The target was the Fucolectin tachylectin-4 pentraxin-1 domain-containing protein from Cyprinoidei.

Target sequence: MHRTKSLHSLLLIICFTQMYITIEKRRYFHFITTLKSCPVQNAALWGKTSQSSNYLQSGPELALDGLLTSWTHTNTETNPWWRVDLLKVYRVNRVTITNRPGNGLRINGAVIRIGNFLDIYKNRICAVISTLADGATATFSCGGMEGRYMIVHIPGDQKILSLSEAGVYGYLAGNSKKCLVKT

Starting minibinder sequence: MFLGIDLSNLSPEDQARWRRIDAQLEQLRGAPPELRRIIERGLAEGQTLTAIFRQVLAYAAAHGIEVTEEDLQRARAFNRELRDARHKLVEAQ

In silico complex, binder last:
């Protein structure tokens, strides 16, 4: 009984992970060959993450696992930031942000930026998060802004940045022909 | 070989890592069809990872499958390993 329940839990989580890696490889190939539609996939899923500082074990990759019981966490600092490098330039349709459970007011005033510069302040602003409830998800339209980086940062002193999930939904820049065949 | 991907440009250690990852993924042959549909539909519709995972947990609860904190820690460790292995594969291309 106990061993069977643990095996099923591992299978559910591995199945979730397997679908991400399979879909990235197989679905991209299919869409290139069919040119039928261009699903808006989470380009952040396999990106390289970083943040300005790590509080304990709450590293930047925790924004990309979908697990509600874990989140990113910077130290208390001036102008904390979190960044995902999408590894290629994407035309970003929308960004999603899921706030941590508890202490949700900390995210108020966070700025979302899209661009190609390592200097976070040189990148264009997509949106500002005015408020976002504990554990809630908000969607921000970025109107096709192009960028390799998506950044969330909080201006000001004595700030903490925490994210349960960050998503970047768009398509590769330069593959616009595939998305123009959309019916 | 993993998902038909050529691993020959990786170190022997990284090739062995991919073989271990592949062995863990073989358990997907027994994955319930409804769970697979939840995940596939969620991804196709552009749902967030959090939204998809909530549906996976609801499936587990409906079927009497307990997901413990230890299970979640193992999943996080596996995802970190898979992400690192994938990044190294991309770099080797």
């Amino acid at each position: 009984m106990h061993r069977t329940k643990s095996l099923h839990s591992l299978l559910l989580i591995i199945c979730f992970t397997q679908m991400y890696i399979t879909i990235e490889k197989r679905r991209y190939f299919h869409f290139i060959t069919t040119l039928k539609s261009c699903p808006v996939q989470n380009a952040a899923l396999w990106g390289k993450t970083s943040q300005s500082s790590n509080y304990l074990q709450s590293g930047p990759e925790l924004a990309l696992d979908g697990l509600l019981t874990s989140w990113t966490h910077t130290n208390t600092e001036t102008n904390p930031w979190w960044r995902v490098d999408l590894l290629k330039v994407y035309r970003v349709n929308r960004v999603t942000i899921t706030n941590r459970p508890g202490n949700g007011l900390r995210i108020n005033g966070a700025v979302i930026r899209i661009g190609n510069f390592l200097d976070i302040y040189k990148n264009r602003i997509c949106a500002v998060i005015s408020t976002l409830a504990d554990g809630a998800t908000a969607t921000f339209s970025c109107g096709g802004m192009e960028g390799r980086y998506m950044i969330v940062h909080i201006p000001g002193d004595q700030k903490i940045l925490s994210l349960s999930e960050a998503g970047v939904y768009g398509y590769l820049a330069g593959n616009s022909k595939k998305c123009l065949v959309k019916t | 070989m993993f998902l038909g991907i050529d691993l020959s440009n990786l170190s022997p250690e990284d090739q062995a890592r991919w073989r271990r990852i592949d062995a863990q993924l073989e358990q997907l042959r027994g994955a319930p069809p409804e769970l697979r549909r939840i995940i596939e539909r969620g991804l196709a519709e552009g749902q967030t990872l959090t939204a998809i995972f909530r549906q996976v947990l609801a499936y587990a609860a409906a079927h009497g499958i307990e997901v413990t904190e230890e299970d979640l820690q193992r999943a996080r460790a596996f995802n970190r390993e898979l992400r690192d292995a994938r990044h190294k594969l991309v770099e080797a291309q």

Every structure and outcome here was predicted by computation, and none came from a binding measurement.

The first mutant, L43->Q, was superior to the starting design by the score and became the incumbent. In the binder's second helix, leucine had rested against target M19, Y20 and I23, whereas glutamine formed a hydrogen bond to target T22. A polar tip may have suited this spot, although the binder also shifted and rearranged other contacts, so the gain could not be assigned to that bond alone.

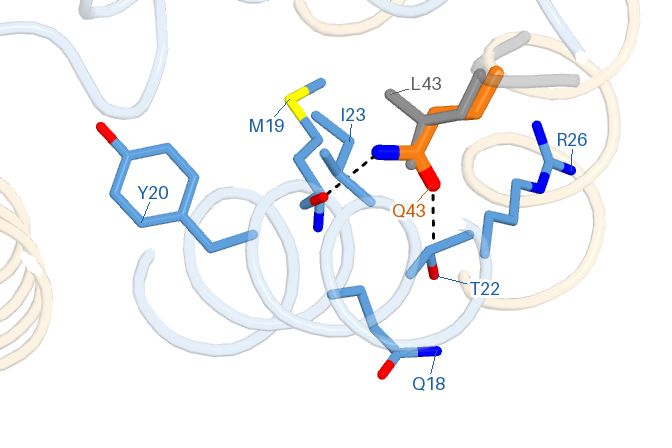
L43->Q near target M19, Y20, T22 and I23, with the old side chain gray, the new one orange and target residues blue. Each close-up shows one of several predicted models, with close polar atoms joined by dashes; some don't hold up in repeat predictions, and the text doesn't count them.

R86->Y, in the fourth helix, was also superior and was carried forward. Both side chains touched target W46, but an aromatic ring plausibly made a better partner for tryptophan. The binder moved as well, gaining a salt bridge from its R80 to target E61 and a hydrogen bond from its H87 to the backbone of target G47.

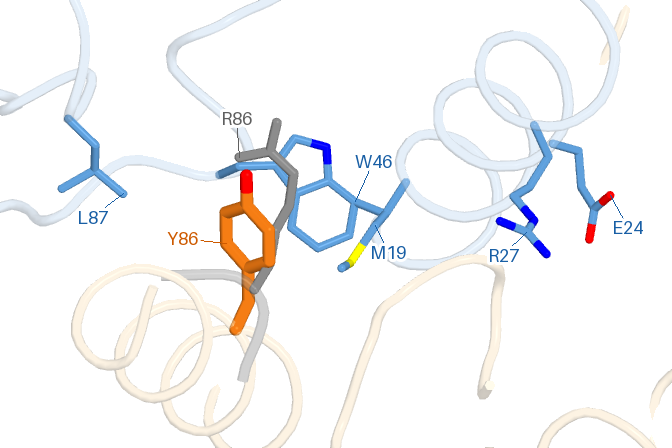
R86->Y with target M19, E24, R27, W46 and L87.

R80->A left the score about level, and the incumbent stayed. Alanine gave up the fourth helix's new salt bridge to target E61 and made no lasting contact in its place. That charge pair apparently contributed little, as is common when water competes for both partners.

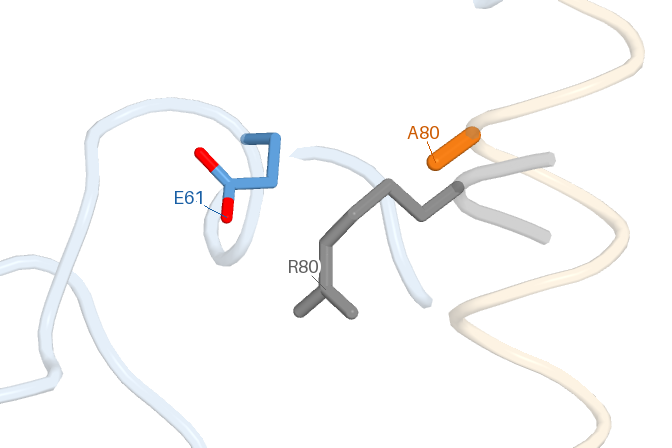
R80->A beside target E61.

With G46->W, the mutant was far inferior by the score. This glycine, in the loop between the binder's second and third helices, had hydrogen-bonded through its backbone to target R94. Tryptophan reached target P39 and V40 but lost that bond, and binder T48 lost contact with target T96. The loop probably needed glycine's small size or backbone freedom.

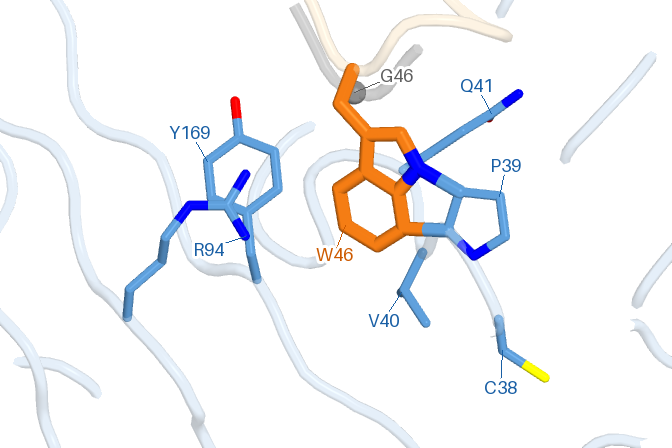
G46->W among target P39, V40, R94 and Y169.

Combining Y86->F with H87->R in the fourth helix gave a far inferior mutant. Phenylalanine still touched target W46 and added I23. Arginine lay against target K48 and L87, but lacked histidine's hydrogen bonds to the backbone of target W46 and G47. Losing those bonds and placing a positive charge beside lysine were plausible costs, though the two mutations were not tested separately.

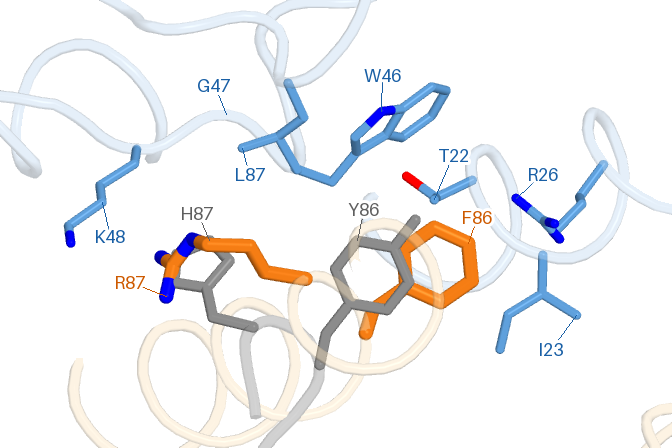
Y86->F and H87->R around target I23, W46, G47, K48 and L87.

The pair F53->Q and E91->Q scored on a par with the incumbent and was not adopted. In the third helix, Q53 kept phenylalanine's contacts with target G66 and L67, lost I14 and hydrogen-bonded to the backbone of target D65. Near the binder's C-terminus, Q91 only grazed target K48, where glutamate had formed a salt bridge. Either both changes were mild or their effects cancelled.

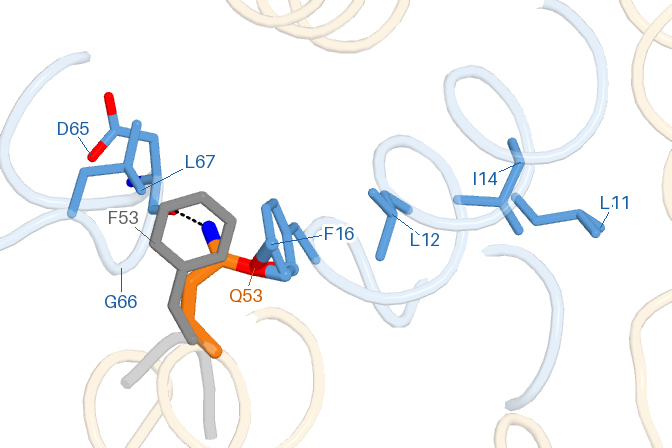
F53->Q with target I14, D65, G66 and L67.

E66->Q made no appreciable difference to the score. In the loop before the fourth helix, glutamate had used its backbone to hydrogen-bond to target H8. The binder shifted, leaving Q66 without a regular partner and breaking the bond from binder D71 to the same histidine. Holding target H8 therefore seemed optional.

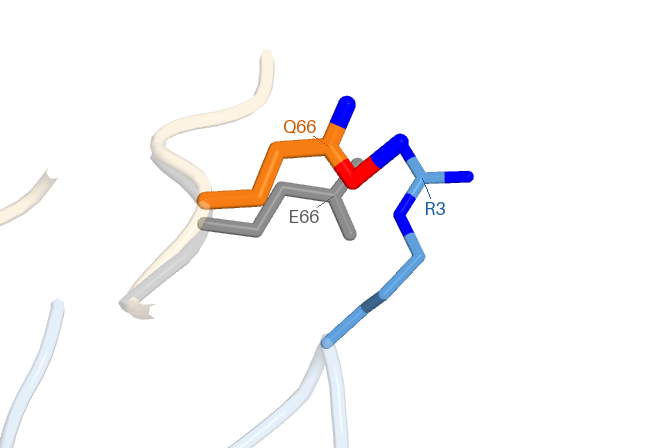
E66->Q near target R3, with the old binder laid onto the new pose.

For R54->A, the score was again essentially unchanged. This third-helix arginine had only brushed target L68, so little was lost when alanine fell out of contact. Binder L28 and R36 both picked up target Y20, with no net benefit.

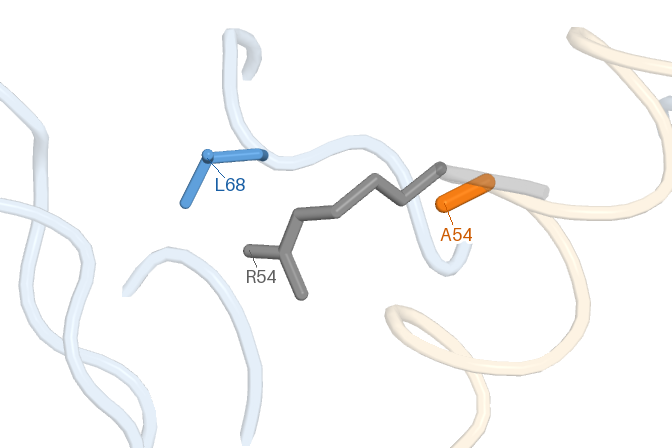
R54->A beside target L68.

Q43->S tied roughly with the incumbent, which kept its glutamine. In the incumbent, Q43 lay against target Q18 and I21, while serine met target E24 in a shifted pose. Since two polar residues of different lengths did similarly well, the earlier gain may have come from replacing leucine with something polar, rather than from one particular bond.

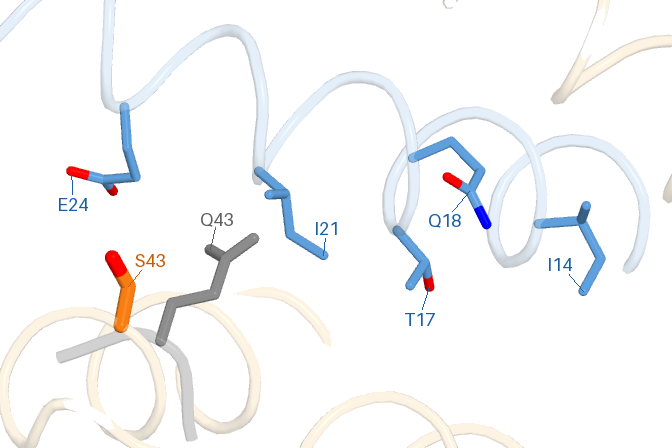
Q43->S near target Q18, I21 and E24.

The mutant carrying L28->I and Y86->L was far inferior to the incumbent. In the first helix, L28 had nestled against target L10 and I13, and isoleucine, which branches closer to the backbone, held neither. L86 still touched target W46 but offered no ring, and the shifted binder lost the contact between its V90 and target L87. Either mutation, or both, could have been responsible.

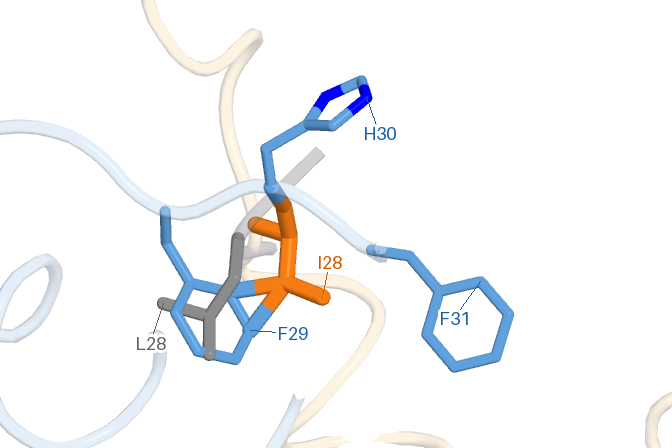
L28->I near target F29, H30 and F31, with the old binder laid onto the new pose.

L25->A together with F78->N proved far inferior by the score. The original residues, in the first and fourth helices, had each made only glancing contact with target F16, and neither replacement kept it. The pose changed, and binder R76 lost its salt bridge to target D65 and its hydrogen bond to target S70. The faint direct contacts hardly explained such a drop, so the two large nonpolar residues may have supported the binder's own fold.

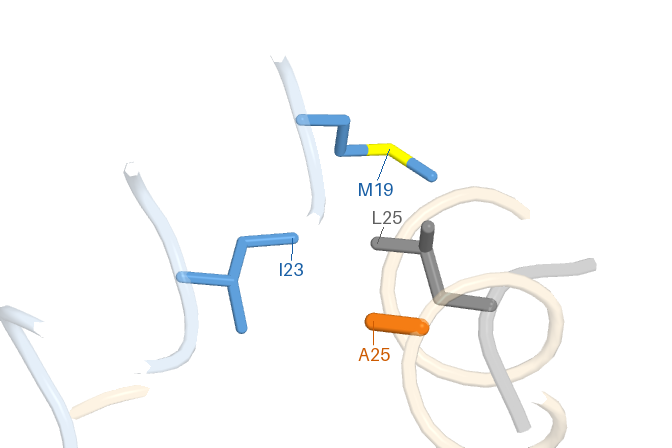
L25->A near target M19 and I23, with the old binder laid onto the new pose.

F53->Y came out about even, and the incumbent was retained. Tyrosine preserved the contacts with target I14, G66 and L67, reached T17 and added a hydrogen bond to the I14 backbone. The binder shifted, gaining some contacts and losing others. An extra hydrogen bond was thus no guarantee of a better score.

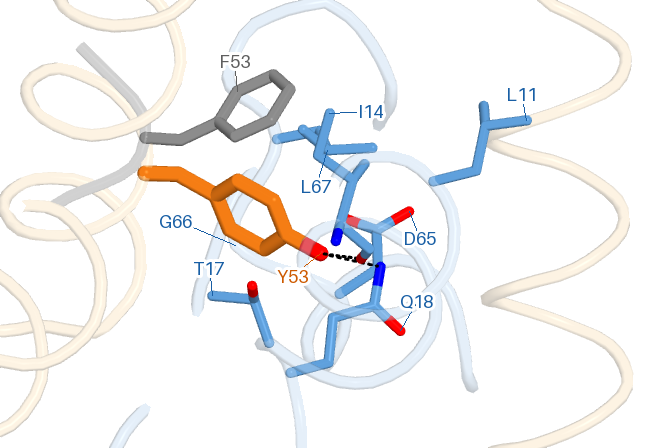
F53->Y with target I14, T17, G66 and L67.

Reversing a charge with R83->E produced a far inferior mutant. From the fourth helix, arginine had lain against target L64 and hydrogen-bonded to the backbone of target L45 and L64. With glutamate, the binder could not be placed reliably on the target. Arginine can donate hydrogen bonds to backbone carbonyls and glutamate cannot, which suggested that an anchor had been removed.

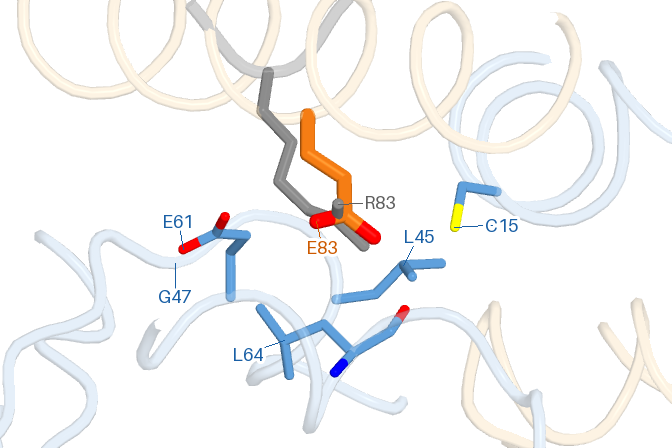
R83->E near target L45, G47, E61 and L64, with the mutant laid onto the incumbent's pose.

By the score, L82->P was far inferior too. Leucine had fitted against target M19 and W46, whereas proline only skimmed Q18 and W46 as the binder moved. Proline also lacks the backbone NH that a helix needs, so it probably distorted the fourth helix besides removing nonpolar bulk.

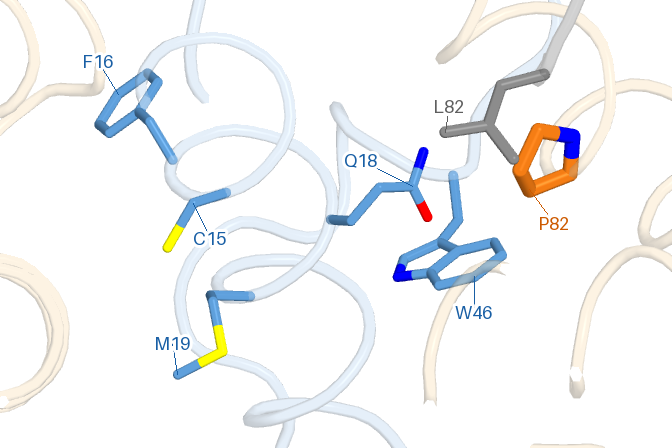
L82->P with target Q18, M19 and W46.

V90->A was inferior, though by a smaller margin. Near the end of the fourth helix, valine had leaned on target L87, which alanine scarcely reached. Binder L82 also lost target M19 as the pose shifted. Even this small hydrophobic contact appeared to help seat the helix.

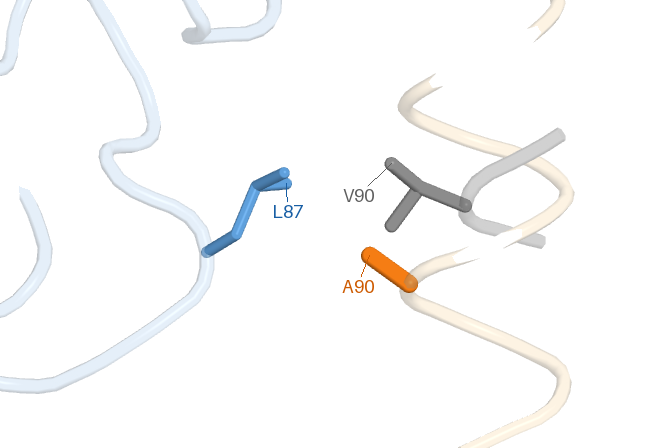
V90->A beside target L87.

Pairing T50->I with R80->A gave a mutant superior by the score, and it became the incumbent. At the start of the third helix, threonine had hydrogen-bonded to target E165 through both its side chain and its backbone. Isoleucine kept the backbone bond and settled among target G66, L67, L68, T98, S164 and E165. A80 again gave up the salt bridge to target E61. Because R80->A alone had been neutral, the gain most likely came from isoleucine filling this partly nonpolar site.

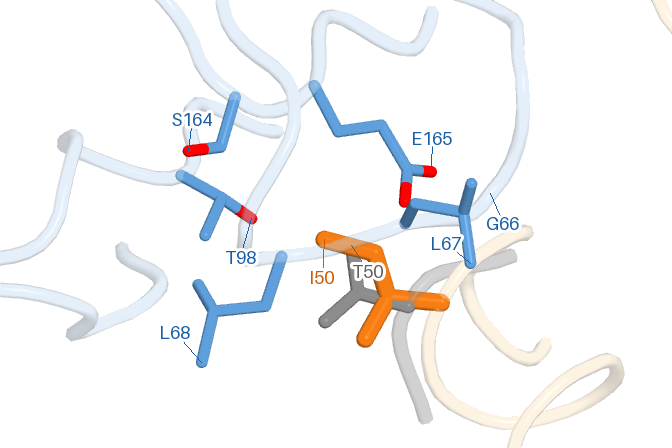
T50->I among target G66, L67, L68, T98, S164 and E165.

That mutant was the best design overall. It carried L43->Q, T50->I, R80->A and R86->Y, was far superior to the starting design by the score, and had a confidently predicted interface.

Final sequence: MFLGIDLSNLSPEDQARWRRIDAQLEQLRGAPPELRRIIERGQAEGQTLIAIFRQVLAYAAAHGIEVTEEDLQRARAFNAELRDAYHKLVEAQ

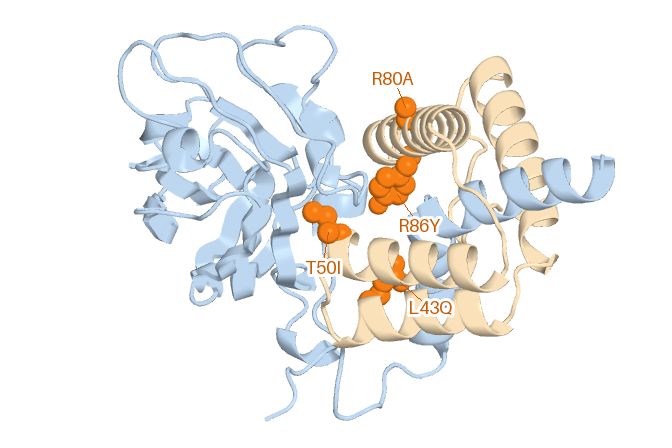
The whole final complex, with the target pale blue, the binder pale orange and side chains that differ from the start as orange spheres.

Taken together, the predictions favored a binder whose fourth helix combined backbone recognition with nonpolar contact. That meant arginine at binder position 83 to bond with the backbone of target L45 and L64, leucine at 82 against target M19 and W46, tyrosine at 86 against target W46, and valine at 90 against target L87. Elsewhere they favored glycine at binder position 46 beside target R94, isoleucine at 50 near target L67 and L68, and a polar residue at 43. The case for keeping binder L25, L28, F78 and H87 was less certain, since each was changed only in a double mutant.

The predictions were tolerant of the changes tried at binder positions 53, 54, 66, 80 and 91, and the salt bridges to target E61 and K48 appeared dispensable. They argued against a bulky residue at binder position 46, a negative charge at 83, proline within the fourth helix, and trimming the nonpolar side chains that held that helix against the target.